Client: What surface of the target does the binder cover?

Consultant: The target is the putative signal recognition particle 19 kDa protein from Entamoeba. The binder, a nanobody, covers its N-terminal strand, a second strand, and the helix end and loop leading into that strand. Every structure and binding effect here is inferred by computation, not measured.

Client: Here are the sequences, each numbered sequentially rather than by an antibody scheme.

Target: MATQQKVDTSRWIVIYPAYIDSELTIAQGRKVSKEVSVKQPNVFDLKKACETLKVNFVLEKQRYSRQQWVMGRVRIQLKDENGVNITSFKNRITLIRAVAESVKNAREEAAKAQPAKKVGKK

Starting nanobody: EVQLVESGGGLVQAGGSLRLSCAASGSTSNINKQGWYRQAPGKQRVVVASIFSNGATNYSNSVKGRFTISRDNAKNTVYLQMNSLKPEDTAVYYCWLFGFNGWLYWGQGTQVTVSS

The first trial is N54Q+F98D+F100K+Y105F. How does it fare?

Consultant: It is expected to be a much weaker binder, with no reliable placement on the target. In the starting design, CDR3's Phe98 rests on target Val7, Trp12 and Val58, and Phe100 on target Lys47, Phe57 and Leu59. Charges probably suit these largely hydrophobic patches poorly, though no substitution is isolated.

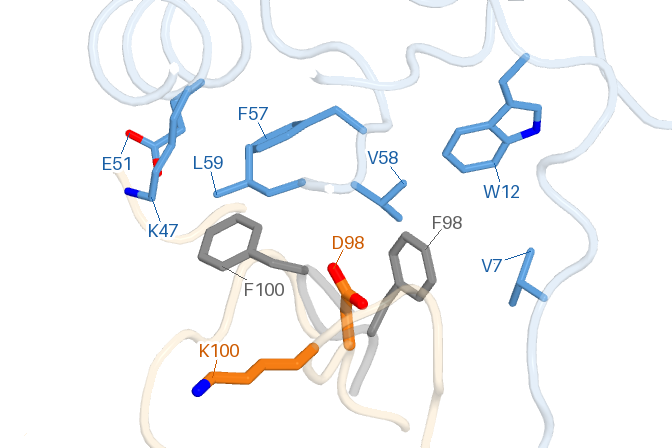
F100K and F98D laid onto the starting pose near target Val7, Trp12, Phe57 and Leu59, with old side chains gray, new ones orange and target residues blue. Throughout, dashed lines are the polar contacts of just the one model drawn; the text counts only contacts that most of the models share.

Client: What about N101T?

Consultant: It is predicted to be neutral, so the starting design stays. This CDR3 residue hydrogen-bonds to target Lys6 through its backbone, which threonine does just as asparagine does.

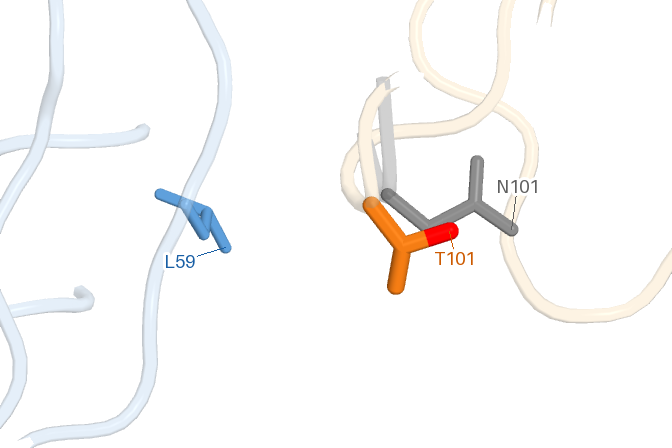
N101T beside target Leu59.

Client: And A56I, in CDR2?

Consultant: That is a predicted gain and becomes the current lead. Alanine only grazes target Lys54, whereas isoleucine lies against both Lys54 and Glu51. Those charged residues have hydrocarbon stems that a larger nonpolar side chain can plausibly cover. The binder's Asn54 also gains a hydrogen bond to target Glu51.

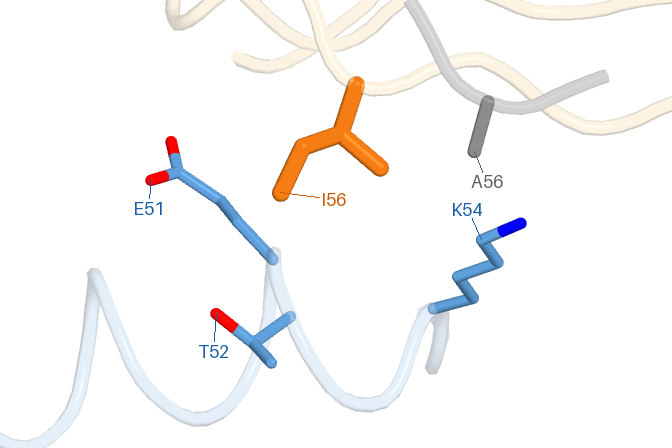
A56I with target Glu51, Thr52 and Lys54.

Client: What does I56R+T57Y+N58Q+N101Y do?

Consultant: It brings a large predicted loss. Arg56 keeps target Lys54 but loses Glu51, while binder positions 57 and 58 both let go of Lys54. The binder's Phe52 and Asn54 lose contacts too. Tyr101 reaches target Leu59, but that apparently cannot offset a loosened CDR2.

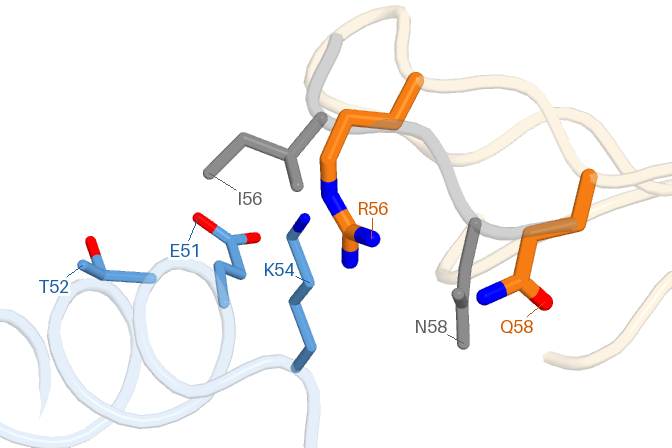
I56R and N58Q near target Glu51, Thr52 and Lys54.

Client: How about N32S+F52H+N58D+G102S?

Consultant: This variant is expected to be a weaker binder. Ser32 preserves CDR1's contacts with target Phe57, and Ser102 adds a hydrogen bond to target Thr9. His52 trades packing on target Glu51 and Lys54 for hydrogen bonds to Val55 and Asn56, and binder residues 57 and 58 release Lys54. The new polar contacts seem a poor exchange for that grip.

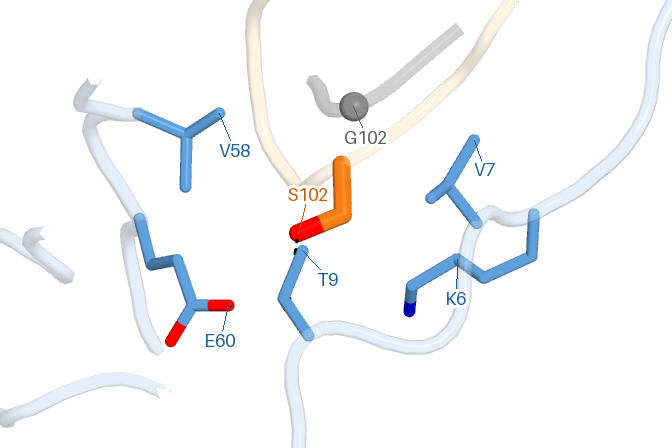
G102S among target Lys6, Val7 and Thr9.

Client: Next is N32Q+F100S+N101A+L104I.

Consultant: The set is predicted to be strongly deleterious. Gln32 and Ala101 keep the old contacts, and Ile104 adds packing on target Gln5 and Val7. The likeliest culprit is Ser100, which is too small to cover target Lys47, Phe57 and Leu59 and loses the backbone hydrogen bond to Leu59.

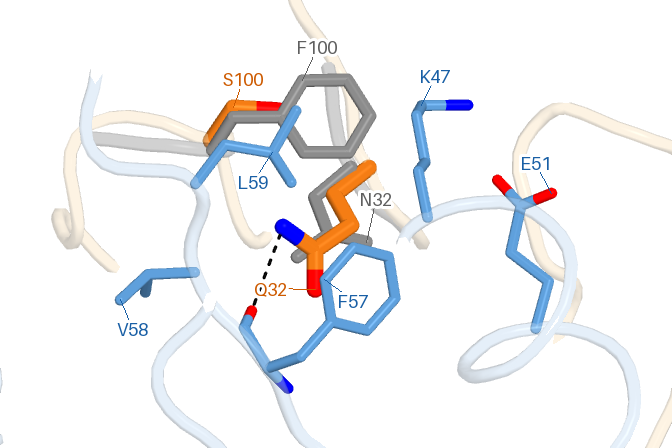
F100S and N32Q near target Lys47, Phe57 and Leu59.

Client: And F100L by itself?

Consultant: The prediction is neutral, leaving the current lead in place. Leucine covers the same three target residues as phenylalanine and keeps the backbone bond to Leu59. This suggests the site needs hydrophobic bulk but no aromatic ring.

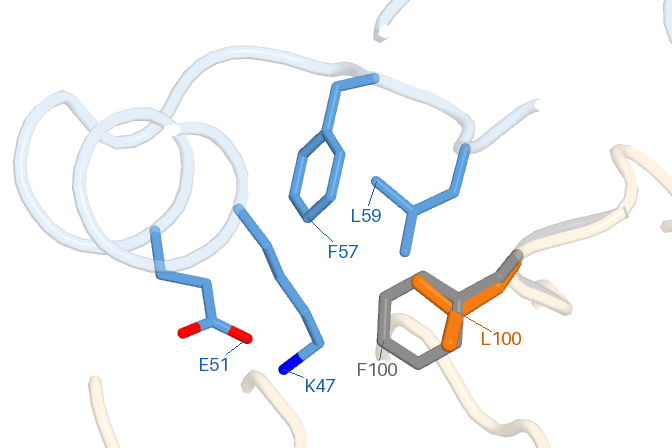
F100L against target Lys47, Phe57 and Leu59.

Client: What happens with T57I+F100W?

Consultant: A much weaker binder is expected. Trp100 retains target Lys47 and Leu59 but loses Phe57. In CDR2, Ile57 lacks threonine's backbone bond to target Lys54, and its neighbours shed contacts with Glu51 and Lys54. An oversized ring, a disturbed CDR2 or both could be responsible.

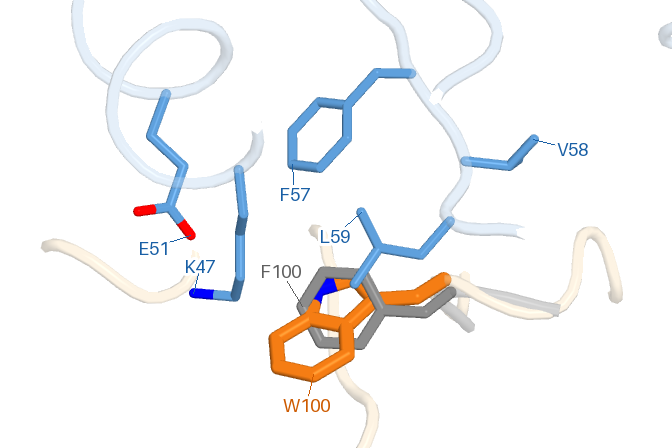
F100W with target Lys47, Phe57 and Leu59.

Client: What of K33N+F52Y?

Consultant: The predicted loss is large, and no dependable binding arrangement emerges. In the current lead, Lys33 hydrogen-bonds to target Asn56, and Phe52 sits against target Glu51, Lys54 and Phe57. Asparagine may be too short, or tyrosine's hydroxyl awkward to accommodate, but the pair cannot be separated.

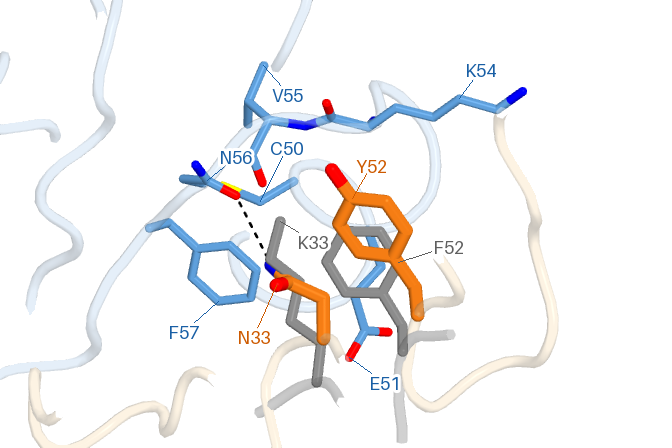
F52Y and K33N near target Glu51, Lys54, Asn56 and Phe57.

Client: Then I56A+F98L+F100L+N101S?

Consultant: Together they are predicted to be neutral, and the current lead stays. Leu100 keeps its contacts, but Ala56 gives up target Glu51, Leu98 only brushes target Val7 and Phe57, and Ser101 loses the bond to target Lys6. The contacts do not explain why this costs so little.

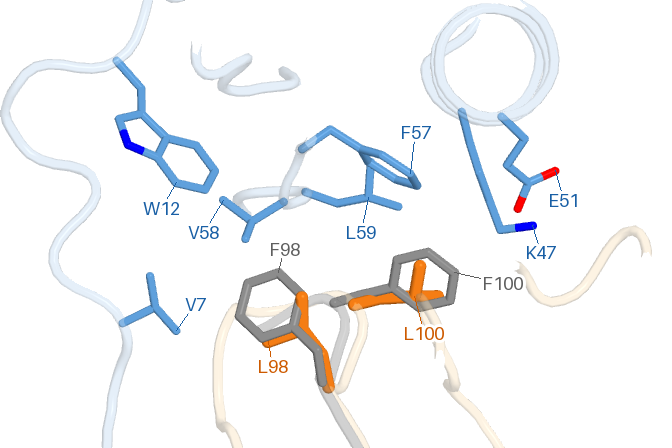
F100L and F98L near target Val7, Trp12, Phe57 and Leu59.

Client: How does N54S+N101T compare?

Consultant: It is expected to be a stronger binder, and both substitutions enter the current lead. Ser54 keeps the hydrogen bond to target Glu51 without asparagine's packing, while binder Ser53 loses its bond to Glu51 and Thr101 its bond to target Lys6. Fewer contacts hardly explain a gain. N101T alone is predicted to be neutral in the starting design, which points tentatively to Ser54.

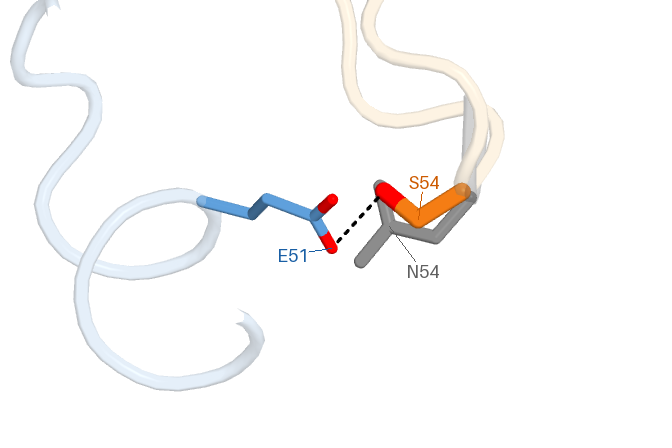
N54S beside target Glu51.

Client: And F98L alone?

Consultant: That is predicted to be deleterious. Phenylalanine spans target Val7, Trp12 and Val58, while leucine makes only glancing contact with Val7 and Phe57. The ring's reach probably matters here, although the earlier neutral combination containing Leu98 shows that the cost depends on context.

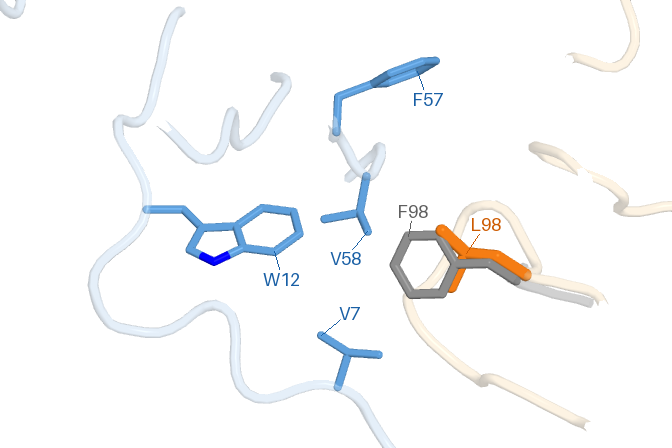
F98L with target Val7, Trp12, Phe57 and Val58.

Client: What about Q34M+F100L?

Consultant: No real change is predicted, so neither is kept. Binder position 34 makes no lasting target contact with either side chain, and Leu100 again matches phenylalanine. Elsewhere, binder Asn32 loses target Phe57 and binder Leu4 picks up target Ala2, with no evident net effect.

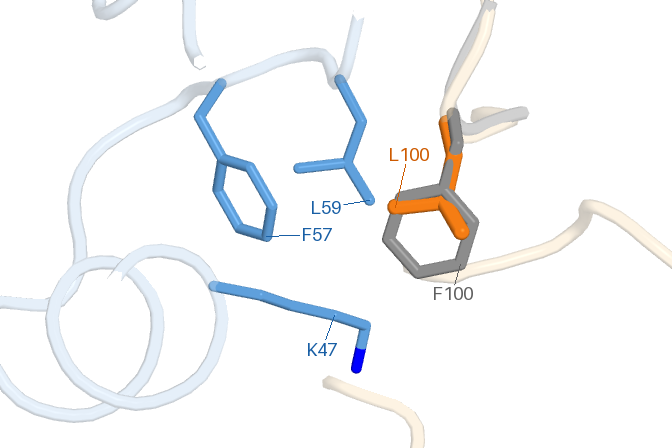
F100L near target Lys47, Phe57 and Leu59.

Client: And N30D+G99K+F100L+Y105F?

Consultant: This set is predicted to be beneficial, and all four join the current lead. Neither Asp30 nor Lys99 holds the target steadily, Leu100 keeps its usual contacts, and Phe105 rests on target Gln4 as tyrosine does. Binder Phe98 even loses target Trp12. The contacts leave the gain unexplained; loop shape or charge might contribute, but no one substitution can be credited.

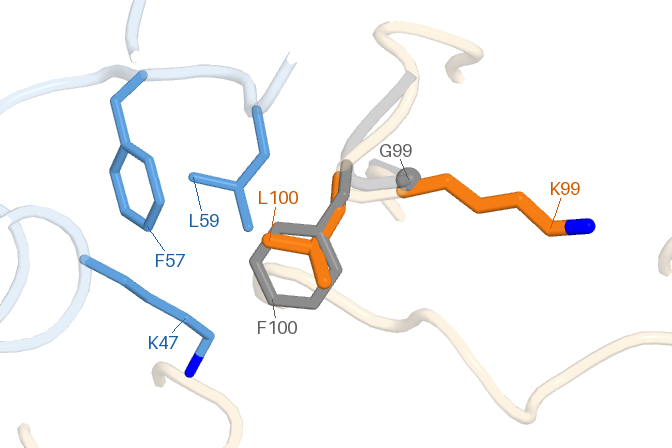
F100L and G99K near target Lys47, Phe57 and Leu59.

Client: What does K33R+Q34M+S54N+F98L give?

Consultant: It gives a large predicted loss. Arg33 still bonds to target Asn56, Met34 stays off the interface, and Asn54 regains packing on target Glu51. Leu98 loses target Val58 and scarcely reaches Val7. That fits the predicted loss from F98L alone, though the other substitutions may add to it.

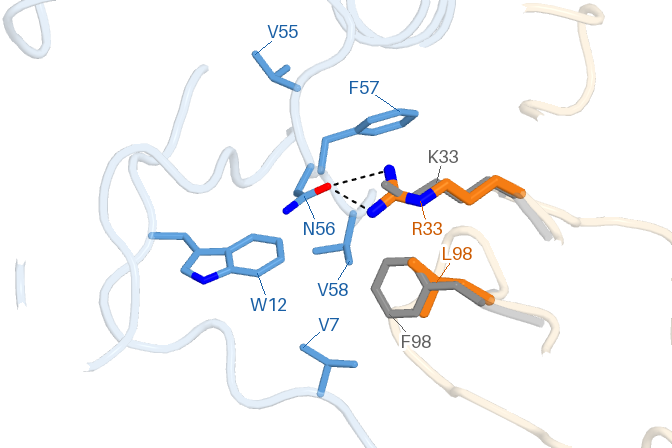
F98L and K33R near target Val7, Asn56 and Val58.

Client: How about F52Y+F98R+G102V+F105M?

Consultant: Expect a far weaker binder. Tyr52 keeps its packing and adds a bond to the backbone of target Val55, while Val102 and Met105 retain the old contacts. Arg98 swaps packing on target Val7 and Val58 for a bond to the backbone of target Phe57, and binder Leu100 slips off Phe57. Losing that hydrophobic cover is a plausible cause.

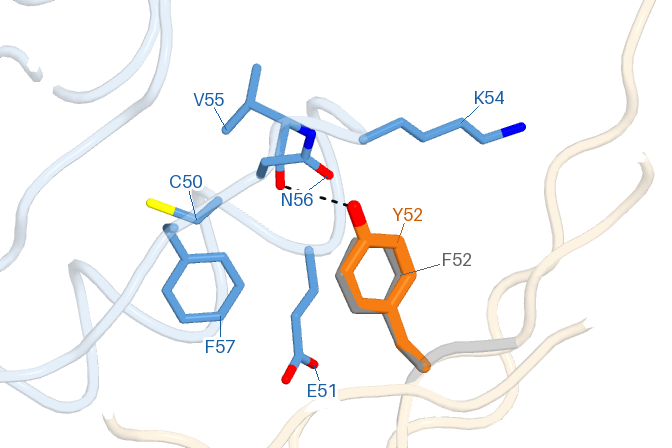
F52Y among target Glu51, Lys54, Val55 and Phe57.

Client: And N32F+F52V+S54T+L104V?

Consultant: It is predicted to be severely deleterious, with no trustworthy model of the complex. In the current lead, these positions hold target Phe57, Glu51, Lys54, Gln5 and Val7. Phe32 cannot make a side-chain hydrogen bond, and the valines shorten two packing residues, so several anchors may fail together.

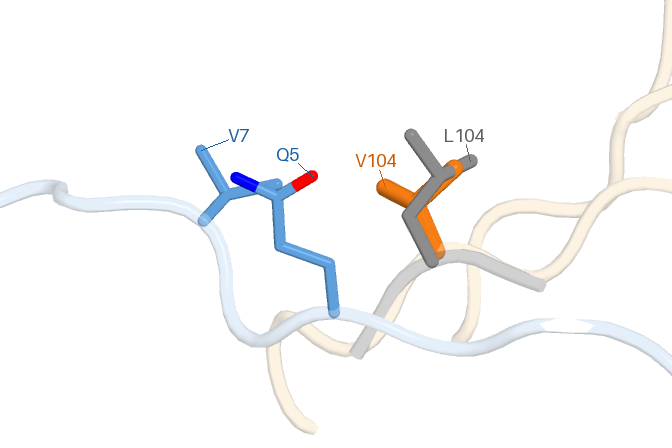
L104V beside target Gln5 and Val7.

Client: Which design comes out best overall?

Consultant: The one carrying N30D+N54S+A56I+G99K+F100L+N101T+Y105F. It is expected to be a much stronger binder than the start, and its interface is modelled with confidence.

Final nanobody: EVQLVESGGGLVQAGGSLRLSCAASGSTSDINKQGWYRQAPGKQRVVVASIFSSGITNYSNSVKGRFTISRDNAKNTVYLQMNSLKPEDTAVYYCWLFKLTGWLFWGQGTQVTVSS

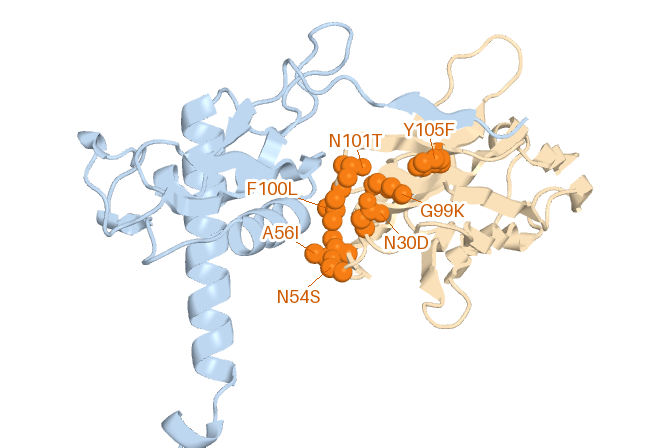
The final complex, with the target pale blue, the binder pale orange and side chains that differ from the start as orange spheres.

Client: So what does this target want from a binder?

Consultant: The predictions favor backbone pairing flanked by well-sized hydrophobic side chains. Binder Gly102, Leu104 and Trp106 bond to the backbone of target Val7, Gln5 and Thr3, with Trp103 and Phe105 packing alongside. Binder position 98 prefers phenylalanine over target Val7 and Val58, while position 100 takes leucine or phenylalanine against target Lys47, Phe57 and Leu59.

In CDR2, they favor Phe52 and Ile56 covering target Glu51 and Lys54, a small hydrogen-bond donor at binder position 54 facing Glu51, and Thr57 with its backbone bond to Lys54. In CDR1, Asn32 and Lys33 supply hydrogen bonds to target Phe57 and Asn56.

The predictions argue against charges at binder positions 98 and 100, serine or tryptophan at 100, and replacing Phe52 or Thr57, although those warnings all come from combined substitutions. Extra hydrogen bonds do not appear to make up for lost packing on this surface.